# A nanobody against a Brachyspira flavodoxin-like domain

The starting design was a 112-residue nanobody set against a flavodoxin-like domain-containing protein from Brachyspira, with its framework sharing the interface with its CDR loops. All structures and binding outcomes here were computed, and no affinity measurements support them.

Target sequence: MVNKKFYPTDYRQCVNQAREEQRTDFLPELNVNVNNLSQYDTIIVAFPNWWGTYPQAVKKFLIDNRDISSKKIALLCTHAGSRLGRSVNDLKALYPNANILEGLAISGSSVRNSENDIRNWLKKIGLL

Starting nanobody: EVQLVESGGGLVQAGGSLRLSCVASGIITDEDNLAWYRQPPGNERDWVATIGEDKTHYADSVKGRFTVSRDNAKNTLYLQMNSLEPEDTATYYCWDYDRRIWGQGTLVTVSS

Co-folded model of the target and the binder:
Amino acid sequence: MVNKKFYPTDYRQCVNQAREEQRTDFLPELNVNVNNLSQYDTIIVAFPNWWGTYPQAVKKFLIDNRDISSKKIALLCTHAGSRLGRSVNDLKALYPNANILEGLAISGSSVRNSENDIRNWLKKIGLL
Amino acid sequence: EVQLVESGGGLVQAGGSLRLSCVASGIITDEDNLAWYRQPPGNERDWVATIGEDKTHYADSVKGRFTVSRDNAKNTLYLQMNSLEPEDTATYYCWDYDRRIWGQGTLVTVSS
């Protein structure tokens, strides 16, 4: 869920923290508990691609929820130019046998106008 | 106001080699995260390789054939491309993650 109000200092601190976590290979603890993953056949993992791949918080989520590796996984990111970057490669390295579907990269400047692109993508990967 | 300028592209036979350069108009340090992307004709720009402070990463399609490196004294990022295949034909761009800027691109054409 994208917050429509951004406070520049808070956003920049999040972006900078993500950079340091990636640089130091730090996996932050998550306060989010996702229950009942067993009920889903396909998981969409949505993230901002600030530094070339998914943030370390997303990596921690993937590691903590190993059952995801048995499901169809699709990556959806927002970006300022990097598109999906190395995120598909990193997911394959984490889960070599995962069924990774075609992902979607949405420019941050185009998010409000991406409904048709998202709909078409969902049809392509069999979710619509 | 840093600019990135790629060079070294051209026409090469399959199996050949090329070395691409990306010169920055500003100072590059080991802390900068830099990458090569490529855009095949009629396709989206795809990630190729990333170089950070102490790690390099490669797309599966180029691993073992391409090597990314940098020379901070020259403010230059390199991509050594060996064993080129027709599928490597693309415009190659350098990307600076920290400054969020692209170079203008250099065309590589690999003929069979």

Numbering is sequential along each chain and follows no antibody scheme. The nanobody's CDR3 residues Trp95, Tyr97 and Arg100, with framework Trp102, covered target loops at Trp51, Gly52, Ala80 and Gly81. Framework Tyr37, Glu44, Trp47 and Asp60 followed the target from Ser82 to Asn89. Nanobody Asp98, Glu53 and Lys55 formed salt bridges with target Arg19, Arg23 and Asp25, respectively.

A script chose the mutations, building each candidate on the current lead, the best design up to that point.

## E31D, D32T, H57V and R100S

In CDR1, Glu31 made a backbone hydrogen bond to target Arg19, which Asp32 only grazed. His57 in CDR2 rested on target Arg86, and Arg100 on target Ala80. The candidate underperformed the starting design in silico. It had no reliable pose, so the loss could not be traced to any contact.

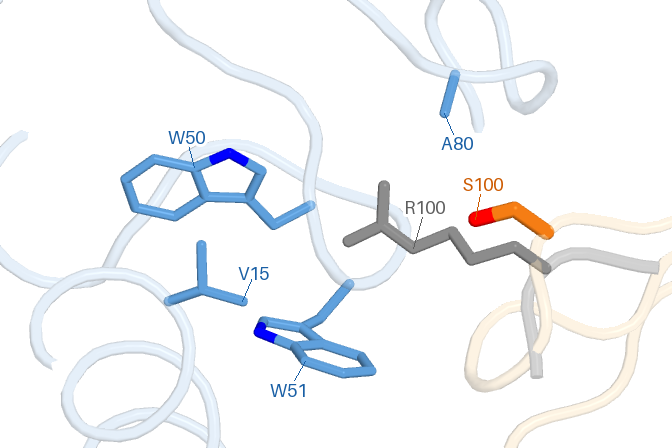
R100S near target Trp50, Trp51 and Ala80, with the old side chain gray, the new one orange and target residues blue. Throughout, dashed lines are the polar contacts of just the one model drawn; only those that persist from model to model count as bonds in the text.

## N33E, K55D, H57F and R100K

Asn33 skimmed target Arg19 and Lys55 paired with target Asp25, while His57 and Arg100 lay against target Arg86 and Ala80. Predicted affinity fell. The placement was uncertain, though K55D could have turned attraction to Asp25 into repulsion.

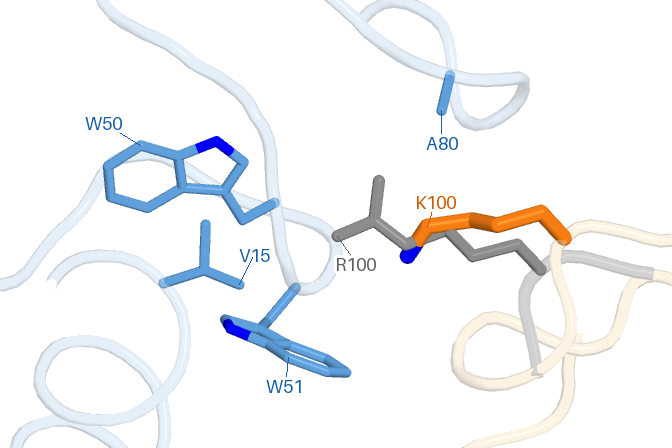
R100K beside target Val15, Trp50, Trp51 and Ala80.

## E31S, N33Q, H57W and D98E

Three of the old residues faced target Arg19: Glu31 through a backbone hydrogen bond, Asn33 marginally and Asp98 through a salt bridge. His57 leaned on target Arg86. The combination was predicted to improve binding and became the current lead.

Ser31 kept the backbone bond, which needs no particular side chain. The longer Gln33 hydrogen-bonded to the backbone of target Trp51, and Glu98 packed against that tryptophan while still pairing with Arg19. Trp57 offered Arg86 a broader aromatic face, a good partner for a guanidinium group. These gains apparently outweighed the loss of Lys55's salt bridge, although no mutation could be credited individually.

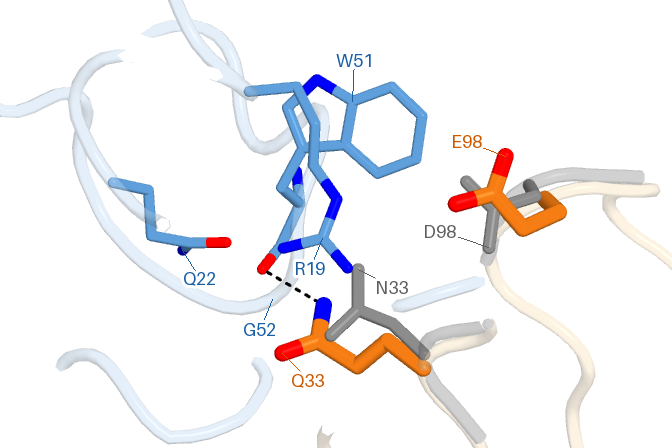
D98E and N33Q with target Arg19, Gln22, Trp51 and Gly52.

## Q33W and Y97L

Gln33 held the backbone of target Trp51, and Tyr97 covered target Trp51, Gly52 and Ser82. Replacing both was predicted to be severely damaging. No dependable pose emerged, but a bulky indole at 33 may have been unable to reproduce the amide's hydrogen bond.

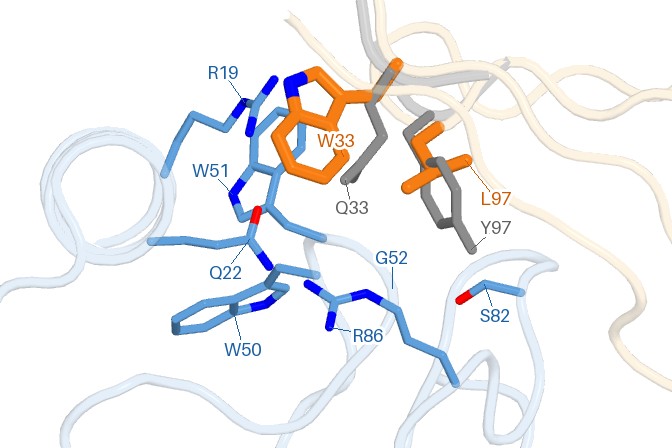
Y97L and Q33W, laid onto the earlier design's pose, near target Gln22, Trp51, Gly52 and Ser82.

## E53D, W57N, E98F and R100N

In the current lead, Glu53 only brushed target Arg23, Trp57 lay on target Arg86, Glu98 engaged target Arg19 and Trp51, and Arg100 bonded to target Trp50's backbone. Predicted affinity fell sharply. The complex could not be placed with confidence; removing both an aromatic face and a salt-bridging acid was a plausible cause.

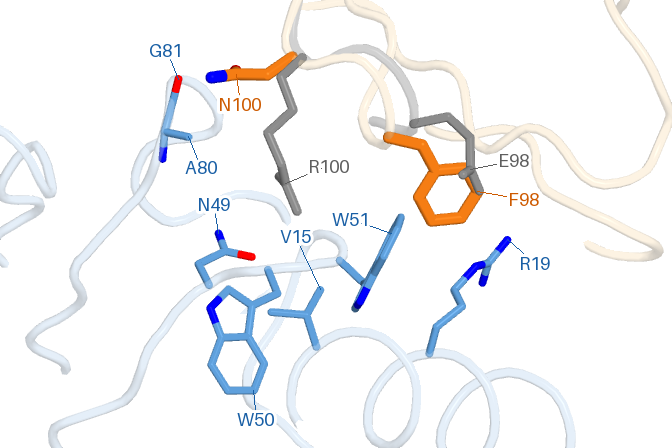
E98F and R100N, overlaid on the earlier design's pose, near target Arg19, Trp50, Trp51 and Ala80.

## E53D and Y58W

Both CDR2 residues were marginal contacts, Glu53 with target Arg23 and Tyr58 with target Asn89. The mutations were predicted to be tolerated, with essentially no change, and were not kept. Asp53 formed salt bridges with target Arg19 and Arg23, and Trp58 made a backbone hydrogen bond to Asn89. The contacts did not explain the absence of a gain.

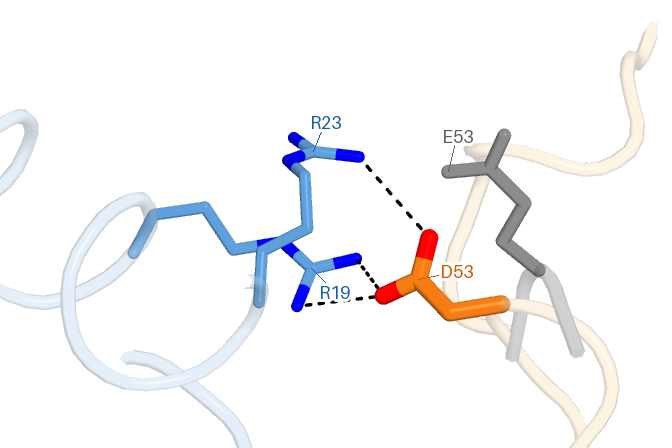
E53D with target Arg19 and Arg23.

## W57N and E98D

Trp57 covered target Arg86, and Glu98 reached both target Arg19 and Trp51. This candidate underperformed badly in silico and gave no trustworthy pose. Aspartate preserved the charge at 98, so its shorter reach, the missing ring at 57, or both may have been responsible.

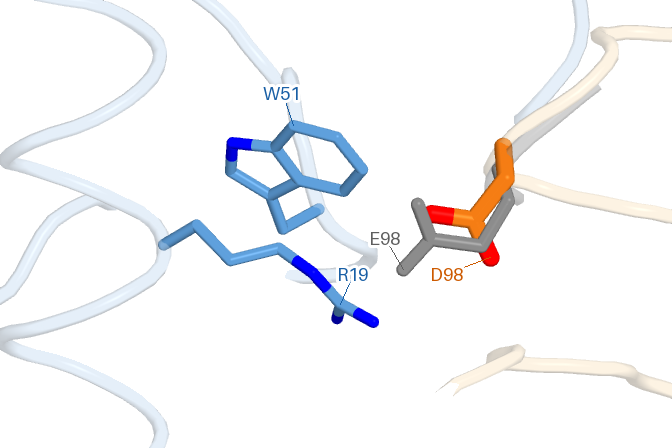
E98D beside target Arg19 and Trp51.

## W57G and E98F

Again the mutations replaced Trp57, on target Arg86, and Glu98, on target Arg19 and Trp51. They were predicted to impair binding greatly. The pose was unresolved, but glycine offers no side chain to pack and phenylalanine cannot form a salt bridge. With both positions changed together, their shares stayed unknown.

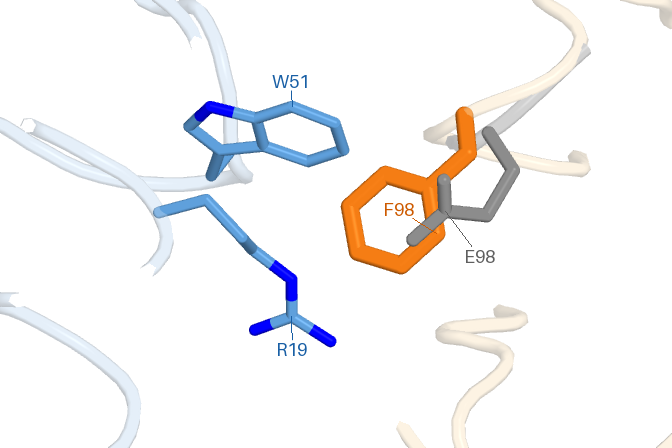
E98F, placed on the earlier design's pose, with target Arg19 and Trp51.

## E53D and Y97M

Glu53 sat at the fringe of target Arg23, and Tyr97 spread across target Trp51, Gly52 and Ser82. Predicted affinity rose, and both mutations passed into the current lead.

Asp53 paired with target Arg19, and Met97 stayed on Trp51 and Gly52 while leaving Ser82. Nanobody Trp95 now hydrogen-bonded to that serine, and Gln33 gained packing on Arg19 and a hydrogen bond to target Gln22. A slimmer, flexible methionine may have let its neighbors settle closer. E53D had brought no gain alongside Y58W, which pointed toward Y97M without isolating it.

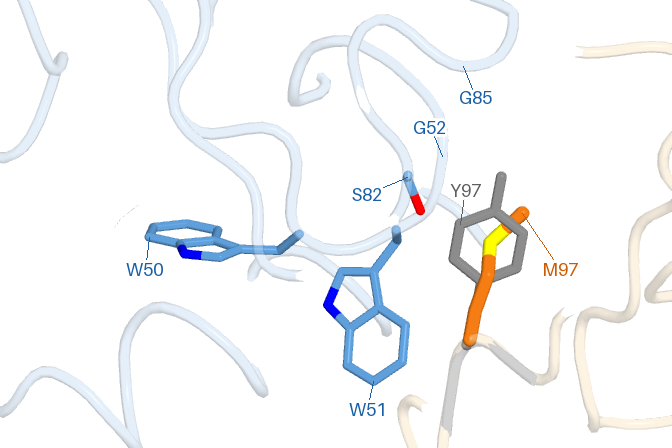
Y97M among target Trp50, Trp51, Gly52, Ser82 and Gly85.

## W57E and M97F

Trp57 lay against target Arg86, and Met97 against target Trp51 and Gly52. The pair was predicted to be highly damaging. Glu57 formed a salt bridge with Arg86 but also approached target Asp90, a like charge. Phe97 reached target Ser82, as tyrosine had, and the contacts just gained by Gln33 and Trp95 disappeared. Repulsion and poorer seating probably outweighed the new salt bridges, which included one from Asp53 to target Arg23.

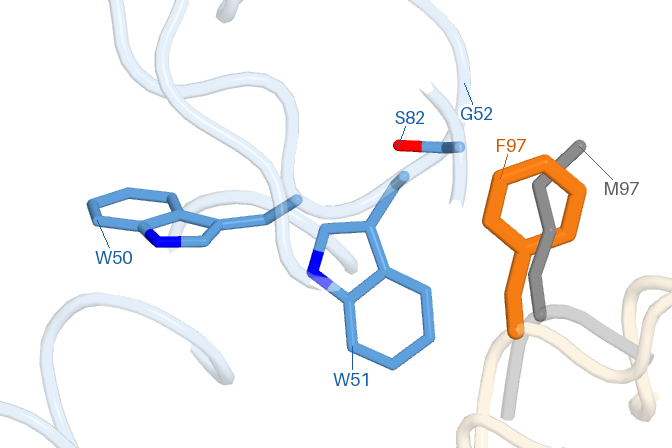
M97F with target Trp50, Trp51, Gly52 and Ser82.

## G52R and R100L

The nanobody's Gly52, in CDR2, had no steady partner, while Arg100 rested on target Ala80. The candidate outperformed the current lead in silico and replaced it.

Arg52 hydrogen-bonded to target Gln22, despite lying near the like-charged target Arg86. Leu100 kept the Ala80 contact with a nonpolar side chain, plausibly a better match for a methyl group. Salt bridges from Lys55 to target Asp25 and Glu98 to target Arg19 were regained, while Asp53's bridge and Gln33's packing on Arg19 were lost. Either mutation could have driven the gain.

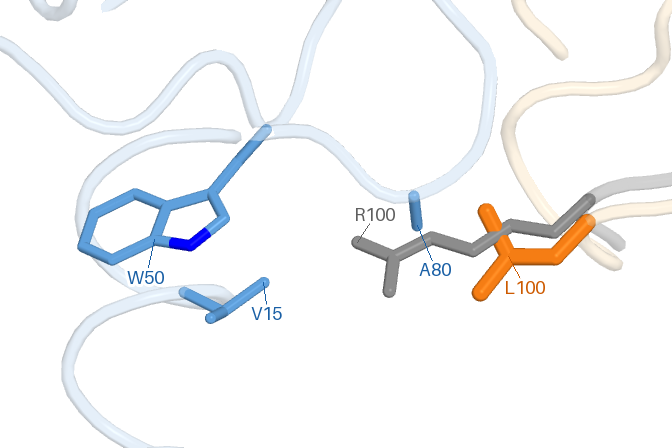
R100L near target Val15, Trp50 and Ala80.

## R52S and D53L

Arg52 bonded to target Gln22 and sat close to target Arg86; Asp53 scarcely reached target Arg23. Predicted affinity dropped. Neither new residue held a steady contact, and Lys55 lost target Asp25. Relieving the repulsion from Arg86 apparently did not make up for those polar contacts.

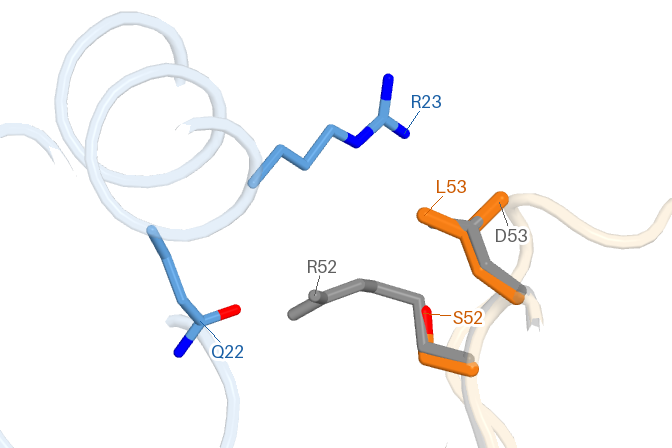
R52S and D53L with target Gln22 and Arg23.

## D32I, Q33E, W57F and L100Y

Asp32 grazed target Arg19, and Gln33 hydrogen-bonded to target Gln22 and the Trp51 backbone. Trp57 and Leu100 packed against target Arg86 and Ala80. Together the mutations were predicted to impair binding severely.

Phe57 and Tyr100 kept their packing, and Tyr100 added a bond to target Trp50's backbone, but Ile32 found no partner and Glu33 lost both hydrogen bonds. Arg52 also let go of Gln22, and Trp95 of target Ala80 and Ser82. A carboxylate lacks glutamine's hydrogen-bond donor, which may have started this loosening.

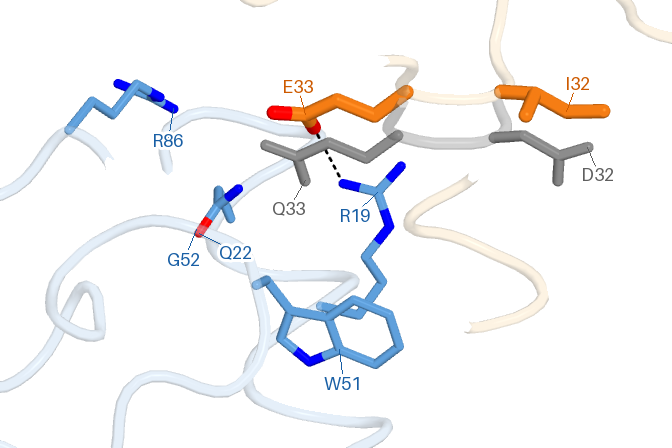
Q33E and D32I near target Arg19, Gln22, Trp51 and Arg86.

## R52Y, K55R, M97Y and E98D

Arg52 bonded to target Gln22, Lys55 paired with target Asp25, Met97 covered target Trp51 and Gly52, and Glu98 engaged target Arg19 and Trp51. The candidate underperformed by a wide margin in silico.

Tyr52 packed against target Gln22 and Arg23 without the hydrogen bond, Arg55 missed Asp25, and Asp98 kept Arg19 but no longer touched Trp51. Tyr97 extended to target Ser82, and Trp95 lost that residue and target Ala80, again suggesting that a ring at 97 competed with Trp95.

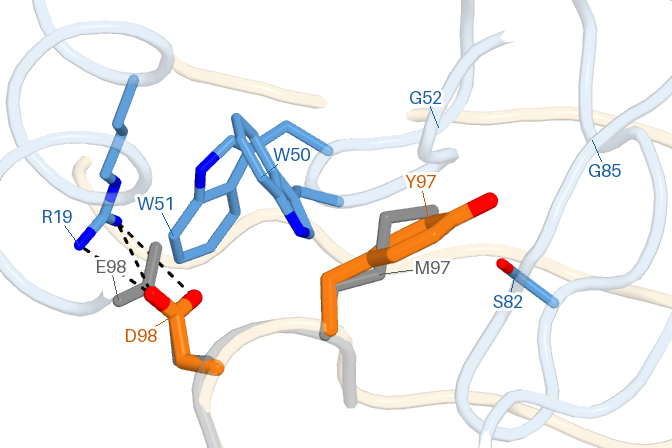
M97Y and E98D with target Arg19, Trp51, Gly52 and Ser82.

## K55H and W57Q

Lys55 formed a salt bridge with target Asp25, and Trp57 rested on target Arg86. The change was predicted to be damaging. His55, shorter and mostly uncharged, made no lasting contact. Gln57 still lay on Arg86, but framework Asp60 lost its hydrogen bond to target Asn89. The missing charge and the missing ring could both have contributed.

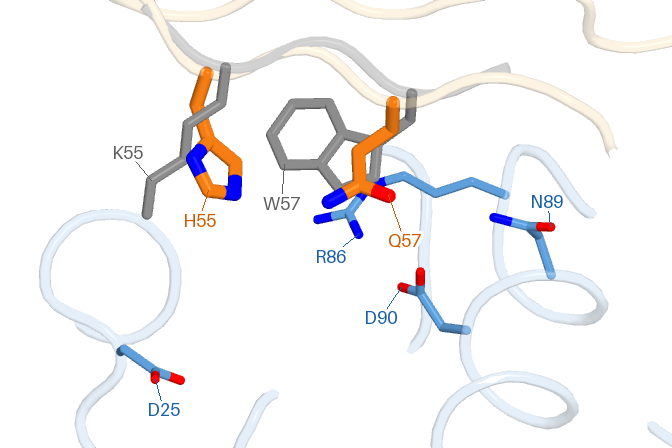
W57Q and K55H with target Asp25, Arg86, Asn89 and Asp90.

## K55R and Y58P

Lys55 paired with target Asp25, while Tyr58 made a backbone hydrogen bond to target Asn89. Predicted affinity stayed about level, and the current lead was retained. Arg55 preserved the salt bridge this time, so either long cation seemed able to serve. Pro58, which has no backbone NH, only skimmed Asn89, suggesting that this bond mattered little.

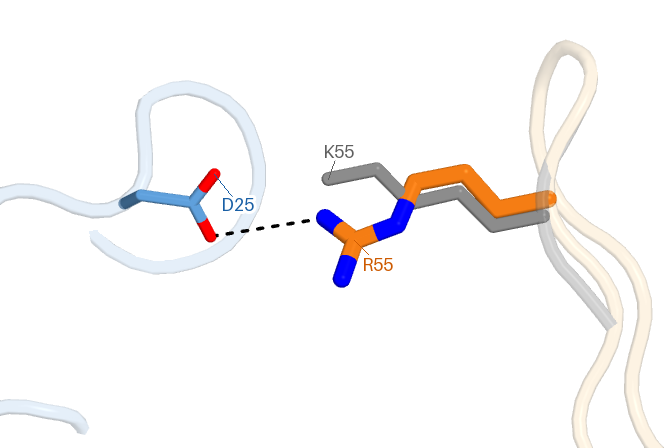
K55R with target Asp25.

## W95H and M97Y

Trp95 covered target Ala80 and Gly81 and hydrogen-bonded to target Ser82; Met97 lay on target Trp51 and Gly52. Predicted affinity fell steeply. Tyr97 kept that packing, but His95 held no steady contact, probably being too small to span the loop. Elsewhere, Ser31 and Arg45 lost backbone bonds to target Arg19 and Arg83, and Glu98 slipped off Trp51.

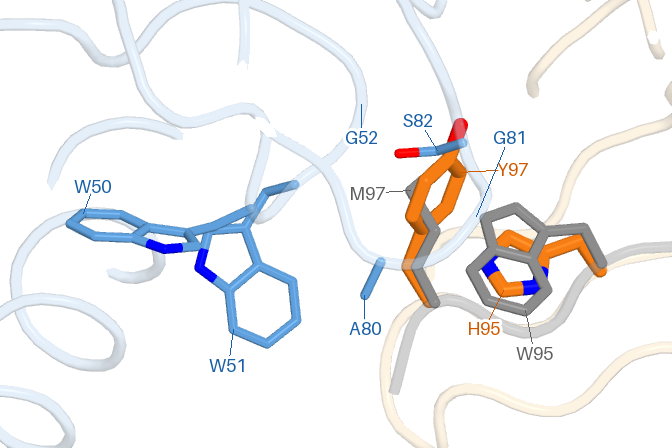
M97Y and W95H near target Trp51, Gly52, Ala80, Gly81 and Ser82.

## The resulting design and what this target wants

The best design was the one completed by G52R and R100L, which also carried E31S, N33Q, E53D, H57W, Y97M and D98E. It far outperformed the starting nanobody in silico, and its interface was modelled with confidence.

Final nanobody: EVQLVESGGGLVQAGGSLRLSCVASGIITDSDQLAWYRQPPGNERDWVATIRDDKTWYADSVKGRFTVSRDNAKNTLYLQMNSLEPEDTATYYCWDMERLIWGQGTLVTVSS

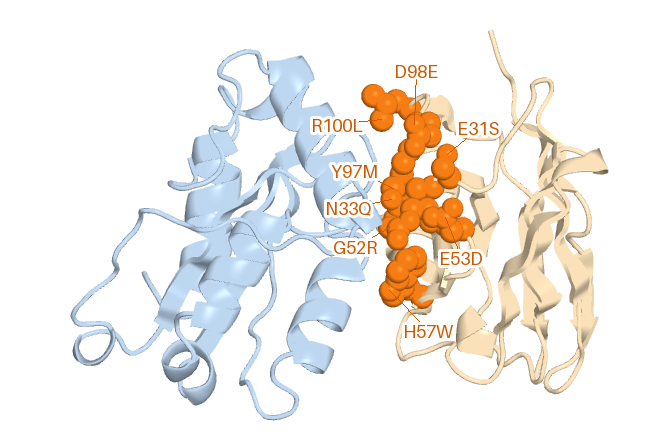
The final complex, with the target pale blue, the nanobody pale orange and side chains differing from the start as orange spheres.

Because mutations always came in groups, the preferences at single positions are inferences. On the target's loops, the predictions favored close, largely nonpolar packing: nanobody Trp95 across Ala80 to Ser82, a flexible Met97 on Trp51 and Gly52, and Leu100 on Ala80. Around these they favored polar side chains with enough reach: Gln33 for target Gln22 and the Trp51 backbone, Arg52 for Gln22, Glu98 for Arg19 and Trp51, and lysine or arginine at 55 for Asp25. Target Arg86 was best served by the broad face of Trp57. Framework Tyr37, Glu44, Arg45, Trp47, Asp60 and Trp102 carried much of the remaining interface, from target Gly81 to Lys92, and were never varied. Position 58 appeared permissive.

The predictions argued against shrinking Trp57 or Trp95, placing an acid at 57 near target Asp90, returning a ring to 97, replacing Gln33 or Glu98, and removing the positive charge at 55. Extra salt bridges alone did not reliably raise predicted affinity, and the favored designs combined them with snug packing on the target's loops.